User: The target is the tail terminator from Mementomorivirus, possibly just one domain of it.

Target sequence: MTTRPITLEHADLGRLVSTLVVIDGVEAVPVNAYTIRPLADLNAEGWAEPSDAPEPEADGVRYPDVDVTLTGIDSHPFAIIKAVSDGLRAAGVGARERDEFRDEALGGDYDNVIQTAMRWVNVS

Starting minibinder: PLLDRYEIEEVGSEYDEEEGRLYFGYEVRDPDGNRIWIYISLNVREREPRVYVVEYEDGPFEATEEELRELVREAILRMLERIYEELQ

Predicted structure:
């Protein structure tokens, strides 16, 4: 596939592709827009951003009133993360906290996605 | 070349219009069937994508550092193609 300059009409998307003028097989995408790191660094990366949300109580679940059903579903981690984020949004949890969930879930291996979900919401 | 030896499949995509965020997931299989998945989070207002690479329990994914970079670049290019198609 060859890439050509794109001008997005939607304001929210118009900033996305300002420098993707040409990708012609061997032409580089603007590298400074993307970070490529070794697998070990990427899996260990803590995307720690400050959070205004209070720390959860010591009962082990951060949002105990949020229920997310994962049982009986052979779901990819993408779908698990989406389901938890959707549940948090429906309960009024803000975008910063939802980003914190994603960073925590993605800060380890495959099992970490499930373990993070169980730390944040009631998983069934 | 490189992409003849690996399989890349989109396993999910999401646009959070309220926050202006796109999320894409790509599963990559090496020649032995071992897998990683690449999660891309993009805030369309900030233009600084975040890319996470997560190993499955299958076994060690067989790729050199150069090969991994090329696979991530391919995932990003496929994401950009999807965004371009959505604007047609």
């Amino acid at each position: 596939m060859t890439t050509r300059p794109i001008t997005l009409e939607h304001a929210d998307l118009g900033r996305l592709v300002s420098t993707l003028v040409v990708i012609d097989g061997v032409e580089a995408v603007p590298v400074n827009a993307y970070t490529i790191r070794p697998l070990a660094d990427l899996n260990a990366e803590g995307w720690a951003e400050p959070s205004d949300a209070p720390e959860p109580e010591a009962d082990g679940v951060r949002y105990p009133d949020v229920d997310v059903t994962l049982t009986g579903i052979d779901s990819h981690p993408f779908a698990i993360i989406k389901a938890v984020s959707d549940g948090l949004r429906a309960a009024g949890v803000g975008a910063r906290e939802r980003d914190e969930f994603r960073d925590e879930a993605l800060g380890g291996d495959y099992d970490n996605v499930i373990q993070t979900a169980m730390r944040w919401v009631n998983v069934s | 070349p490189l992409l003849d030896r690996y399989e890349i499949e989109e396993v999910g995509s999401e646009y959070d219009e309220e926050e202006g965020r796109l999320y894409f997931g790509y599963e990559v299989r090496d020649p032995d069937g071992n897998r990683i998945w690449i999660y891309i989070s993009l805030n369309v207002r900030e233009r600084e994508p975040r890319v996470y690479v997560v190993e499955y329990e299958d076994g060690p994914f067989e790729a050199t550092e150069e090969e991994l970079r090329e696979l991530v670049r391919e995932a990003i290019l496929r994401m950009l193609e999807r965004i371009y198609e959505e604007l047609q």

Expert: Every structure and binding outcome discussed here is computed rather than measured.

User: In the first trial, how does the binder with Y52F and Y56D compare with the starting design?

Expert: It is predicted to bind better and becomes the working design. On binder strand 4, F52 gives up tyrosine's hydrogen bond to target D103 but still rests against L106. Loop residue D56 loses a hydrogen bond to target H76 and only grazes Y110. The pose shifts, and these losses don't explain the gain.

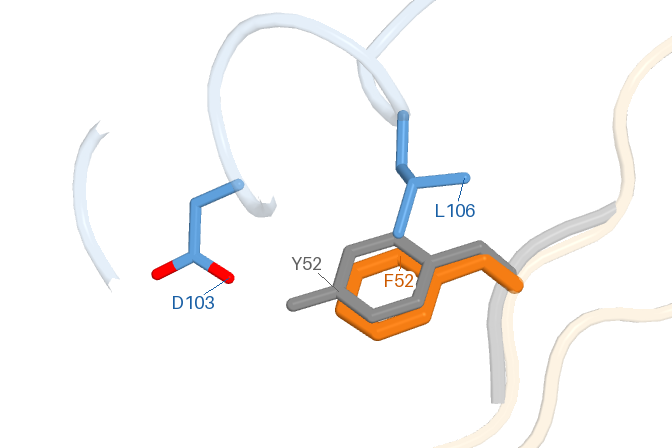
Y52F beside target D103 and L106, with the old side chain gray, the new one orange and target residues blue. Here and below, any dashes link polar atoms that lie close in one sampled model; a bond that most other predictions lack is treated as absent in the text.

User: Would E18H and E70P change the binding?

Expert: Yes, predicted binding is far weaker, in a different pose. Binder loop residue 18 trades its salt bridge with target R89 for simple contact and a hydrogen bond to D86. P70 makes no lasting contact, but proline could disrupt the binder's helix.

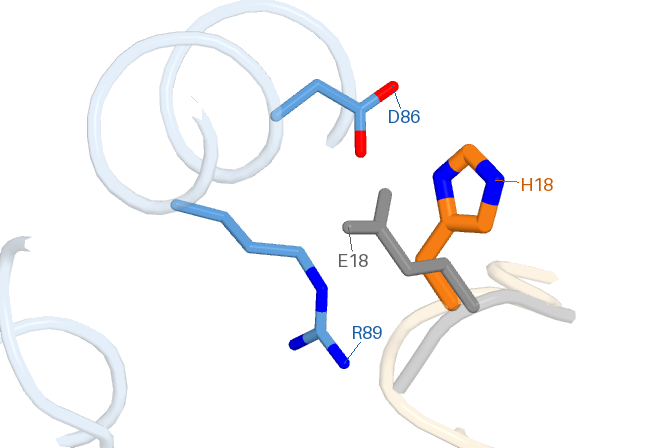
E18H near target D86 and R89.

User: Say whether G25A with N43D hurts or helps.

Expert: The pair hurts predicted binding badly. On binder strand 2, A25 presses against target F78, which glycine only brushed, while position 43 on strand 3 stays out of contact. The pose shifts and binder Y39 loses target I81, so the added methyl may crowd the interface.

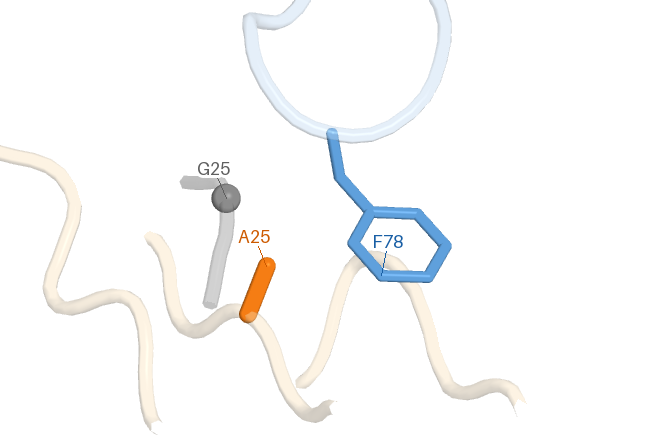
G25A next to target F78.

User: Following E48R and I76V, how does the binder compare with the working design?

Expert: It is expected to bind far worse, in another pose. Binder loop position 48 has no stable contact with either charge, and the smaller V76 in the helix picks up target A33. These contacts don't account for the drop.

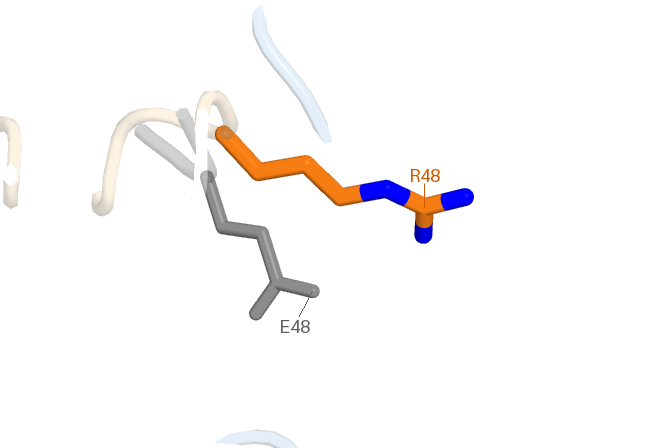
E48R, with no target residue close enough to draw.

User: Would E14D and E55F make any difference?

Expert: Yes, modelled binding is far weaker, with no reliable pose. On binder strand 1, E14 lies against target K82, which a shorter aspartate may struggle to reach. On strand 4, E55 makes a backbone hydrogen bond with target Y110. Either mutation could be responsible.

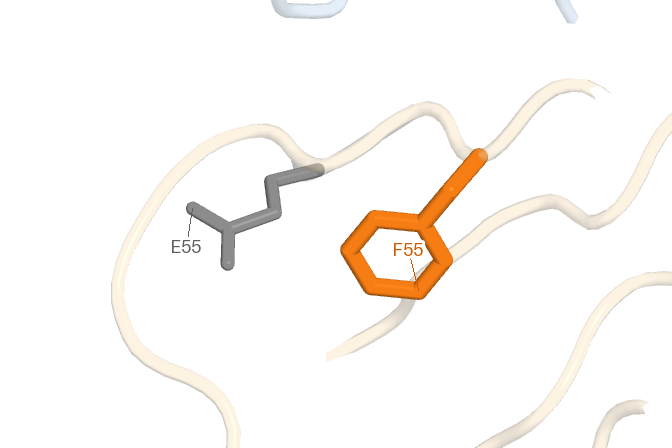
E55F laid onto the earlier pose, with no target residue close enough to draw.

User: Do G20E and V72Q hurt or help?

Expert: They help predicted binding, and both enter the working design. Position 20 on binder strand 2 remains out of contact. In the helix, Q72 reaches target L13 as the pose shifts, a contact valine lacked. The longer side chain may contribute, though it isn't tested alone.

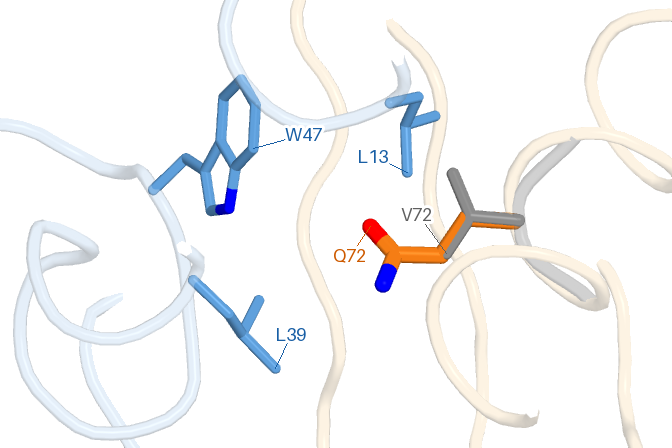
V72Q near target L13, L39 and W47.

User: How does the binder compare after Y23L and R73I?

Expert: It is predicted to bind far worse, and its placement becomes uncertain. Y23 on binder strand 2 lies against target F78 and R102 and hydrogen-bonds to the arginine. Leucine has neither ring nor hydroxyl, a likelier cause than losing helix residue R73, which only skims target L13.

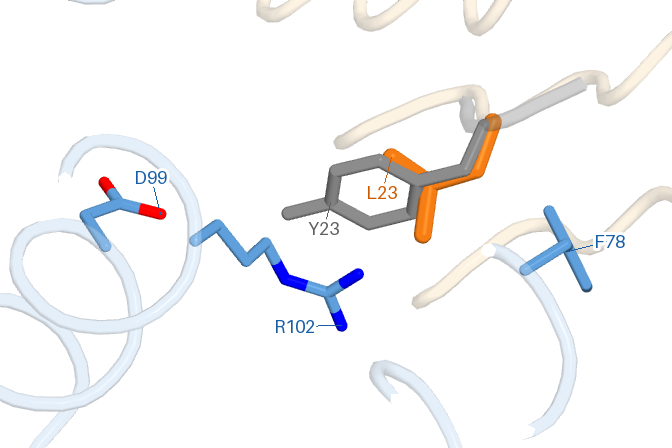
Y23L laid onto the earlier pose, by target F78, D99 and R102.

User: Would E14V and R45Q alter the binding?

Expert: Yes, computed binding is far weaker, without a dependable pose. Binder loop residue R45 has no lasting contact to lose. Valine removes E14's negative charge near target D86, seemingly a relief, yet both replacements of E14 accompany large losses. Glutamate's length and charge may suit nearby target K82.

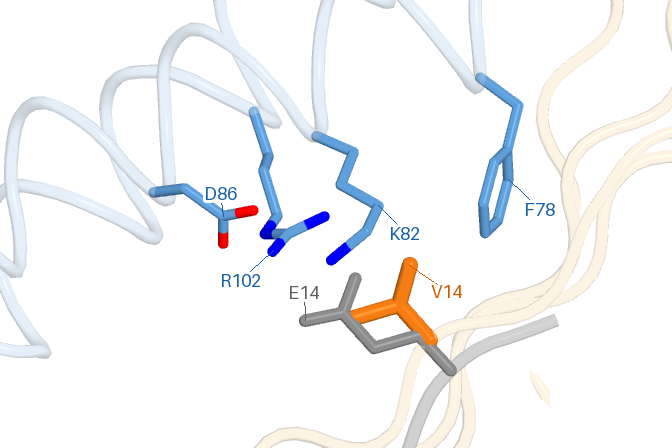
E14V laid onto the earlier pose, by target F78, K82, D86 and R102.

User: Say whether V54K with L68A hurts or helps.

Expert: It hurts greatly in the prediction, leaving no convincing pose. V54 on binder strand 4 nestles among target P77, D109 and Y110, where a long, charged lysine probably fits poorly. L68 makes no consistent target contact, though shrinking it could loosen the binder's helix.

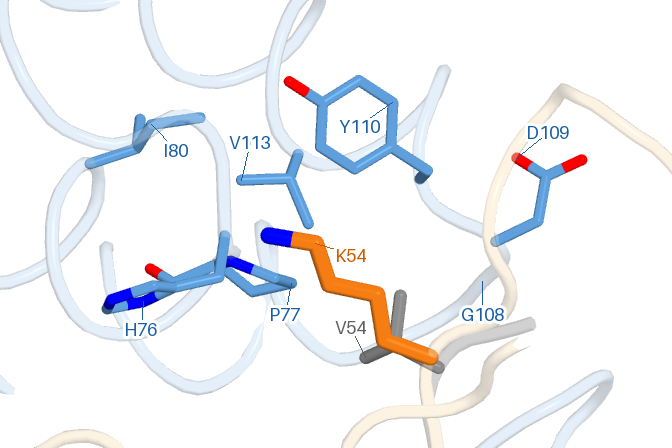
V54K laid onto the earlier pose, by target P77, D109 and Y110.

User: Following F24K and E48P, how does binding compare?

Expert: It is predicted to be worse, and the pose shifts. In the working design, binder E48 now hydrogen-bonds to the backbone of target A11 and touches Y34, and proline loses both. Position 24 on strand 2 only grazes target F78 either way, so lysine's effect might lie within the binder's fold.

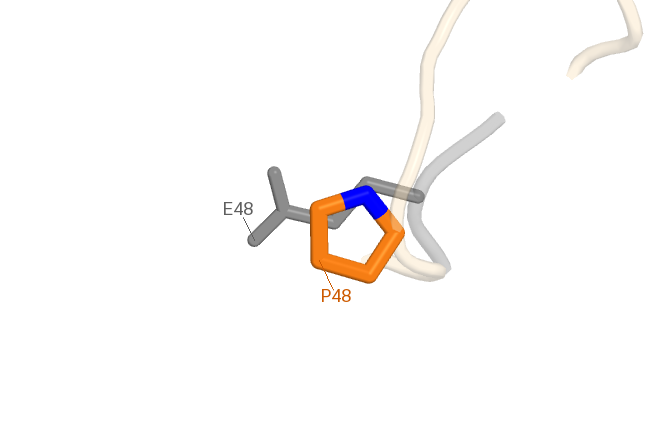
E48P, with no target residue close enough to draw.

User: Would the binder behave differently with S13R and Y84W?

Expert: Yes, it is expected to bind far more weakly, in a different pose. Position 13 on binder strand 1 still just brushes target F78, and helix position 84 gains no stable contact. The contacts leave this unexplained.

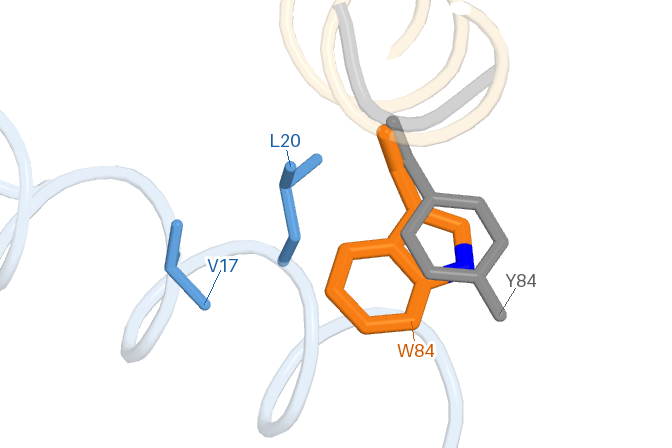
Y84W near target V17 and L20.

User: Do G12L and Q72V hurt or help?

Expert: They sharply hurt predicted binding and change the pose. Restoring valine at binder position 72 loses target L13. On strand 1, leucine presses against target F78 where G12 hardly reached it. As with G25A, filling the space beside this ring may displace the binder.

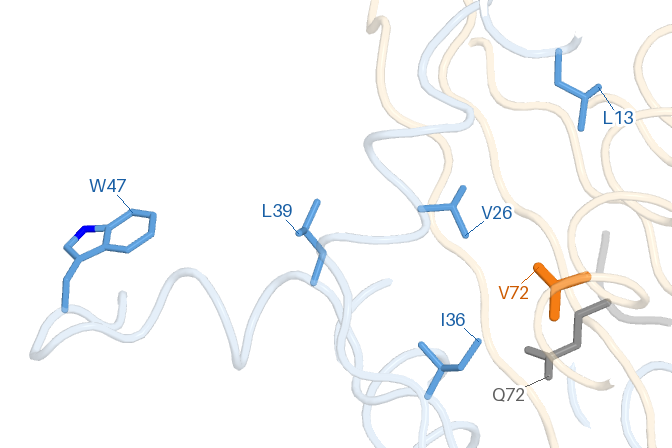
Q72V near target L13, I36, L39 and W47.

User: How does the binder compare following F24I and Q72M?

Expert: It is modelled to bind worse, in a shifted pose. Binder I24 grazes target F78 as phenylalanine does, while M72 loses target L13. Methionine is about as long as glutamine, hinting that the polar amide matters, although I24 could also be responsible.

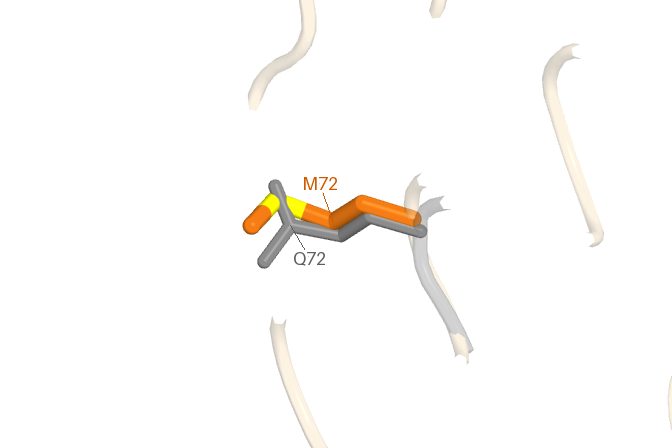
Q72M, with no target residue close enough to draw.

User: Would L22W and E57P change the binding?

Expert: Yes, predicted binding is stronger, and both join the working design. Position 22 on binder strand 2 stays out of contact. Loop residue E57 hydrogen-bonds to the backbone of target D111 but puts two negative charges together. Proline only lightly touches target D109, Y110 and D111. Removing the repulsion may outweigh the lost bond, though the pose shifts and W22 could contribute.

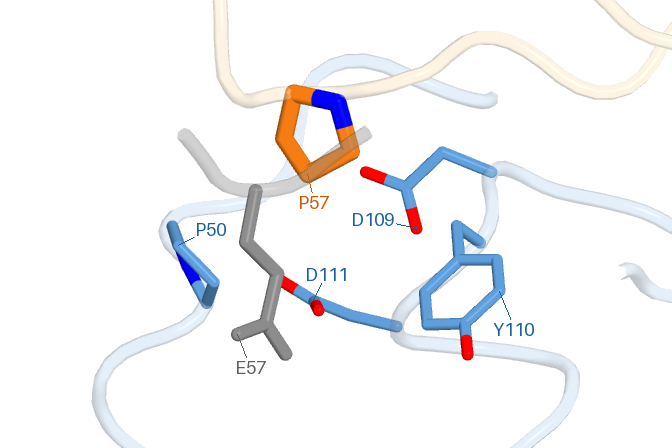
E57P beside target D109, Y110 and D111.

User: Say whether V11I with E55F hurts or helps.

Expert: It hurts predicted binding badly, and the pose shifts. On binder strand 1, I11 keeps target H76 and adds F78, again bringing bulk to that ring. F55 retains the backbone bond with target Y110. Both trials containing E55F fare far worse, making its side chain suspect, though neither isolates it.

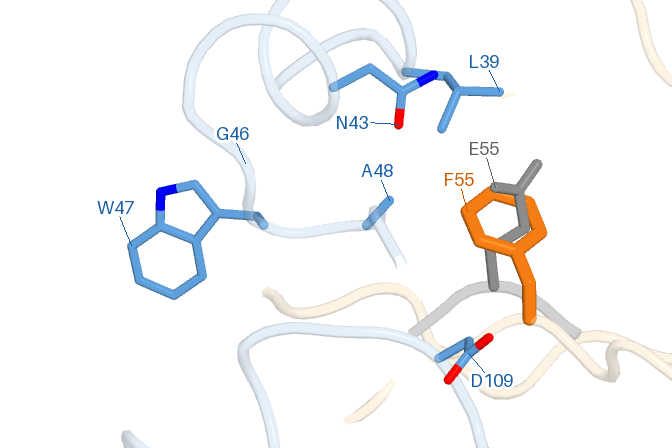
E55F near target L39, W47 and D109.

User: Following S13L and Y39H, how does the binder compare?

Expert: It is predicted to bind worse. Binder position 13 still only skims target F78. On strand 3, H39 keeps target F78 and L106 but swaps I81 for P77. The pose shifts, and binder Y23 loses its hydrogen bond to target R102. New salt bridges elsewhere apparently don't compensate, and the smaller, more polar ring may suit this hydrophobic patch less.

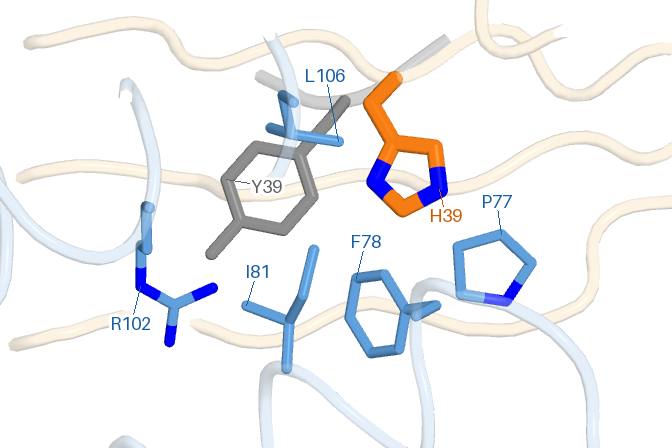
Y39H among target P77, F78, I81 and L106.

User: Would R50Y and Q88Y make a difference?

Expert: Yes, computed binding is weaker, with a shifted pose. R50 on binder strand 4 forms a salt bridge with target D103, whereas the uncharged tyrosine finds no lasting partner. Terminal position 88 stays out of contact, so the lost bridge is the likelier cause.

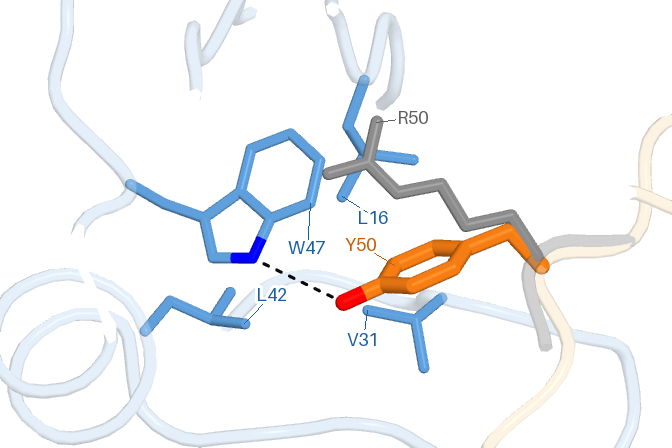
R50Y near target L16, V31, L42 and W47.

User: Which design is best overall?

Expert: The one carrying G20E, L22W, Y52F, Y56D, E57P and V72Q. It is predicted to bind far better than the start, with a confidently modelled interface.

Final sequence: PLLDRYEIEEVGSEYDEEEERWYFGYEVRDPDGNRIWIYISLNVREREPRVFVVEDPDGPFEATEEELRELQREAILRMLERIYEELQ

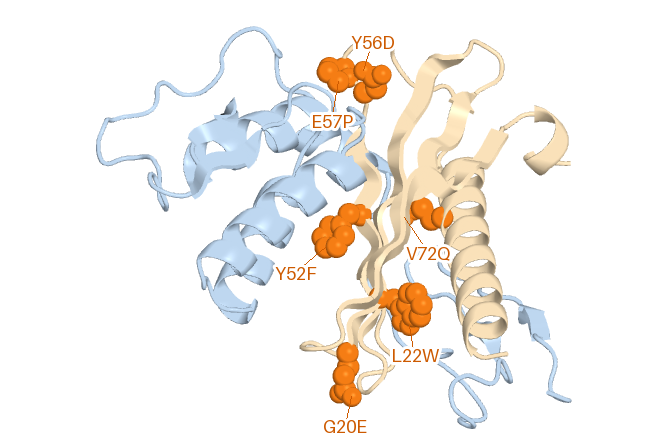
The final complex, with the target pale blue, the binder pale orange and side chains that differ from the start as orange spheres.

User: What does this target want from a binder?

Expert: The predictions favor a sheet covering target H76, P77, F78, I81, L106 and Y110, with aromatic binder residues Y23, W37, Y39 and F52 and compact valines at 11 and 54. Binder Y23 also hydrogen-bonds to target R102, and E55's backbone to target Y110. Around this center they favor complementary charges: binder E14 with target K82, D16 with R89, E18 with R89 and R98, and R50 with D103. Binder Q72 and an uncharged residue at 57 also accompany predicted gains.

Since the mutations come in pairs, individual preferences remain inferences. The predictions argue against enlarging binder G12, G25 or V11 toward target F78, shortening E14, replacing Y23 or Y39 with smaller residues, and placing lysine at 54 or phenylalanine at 55.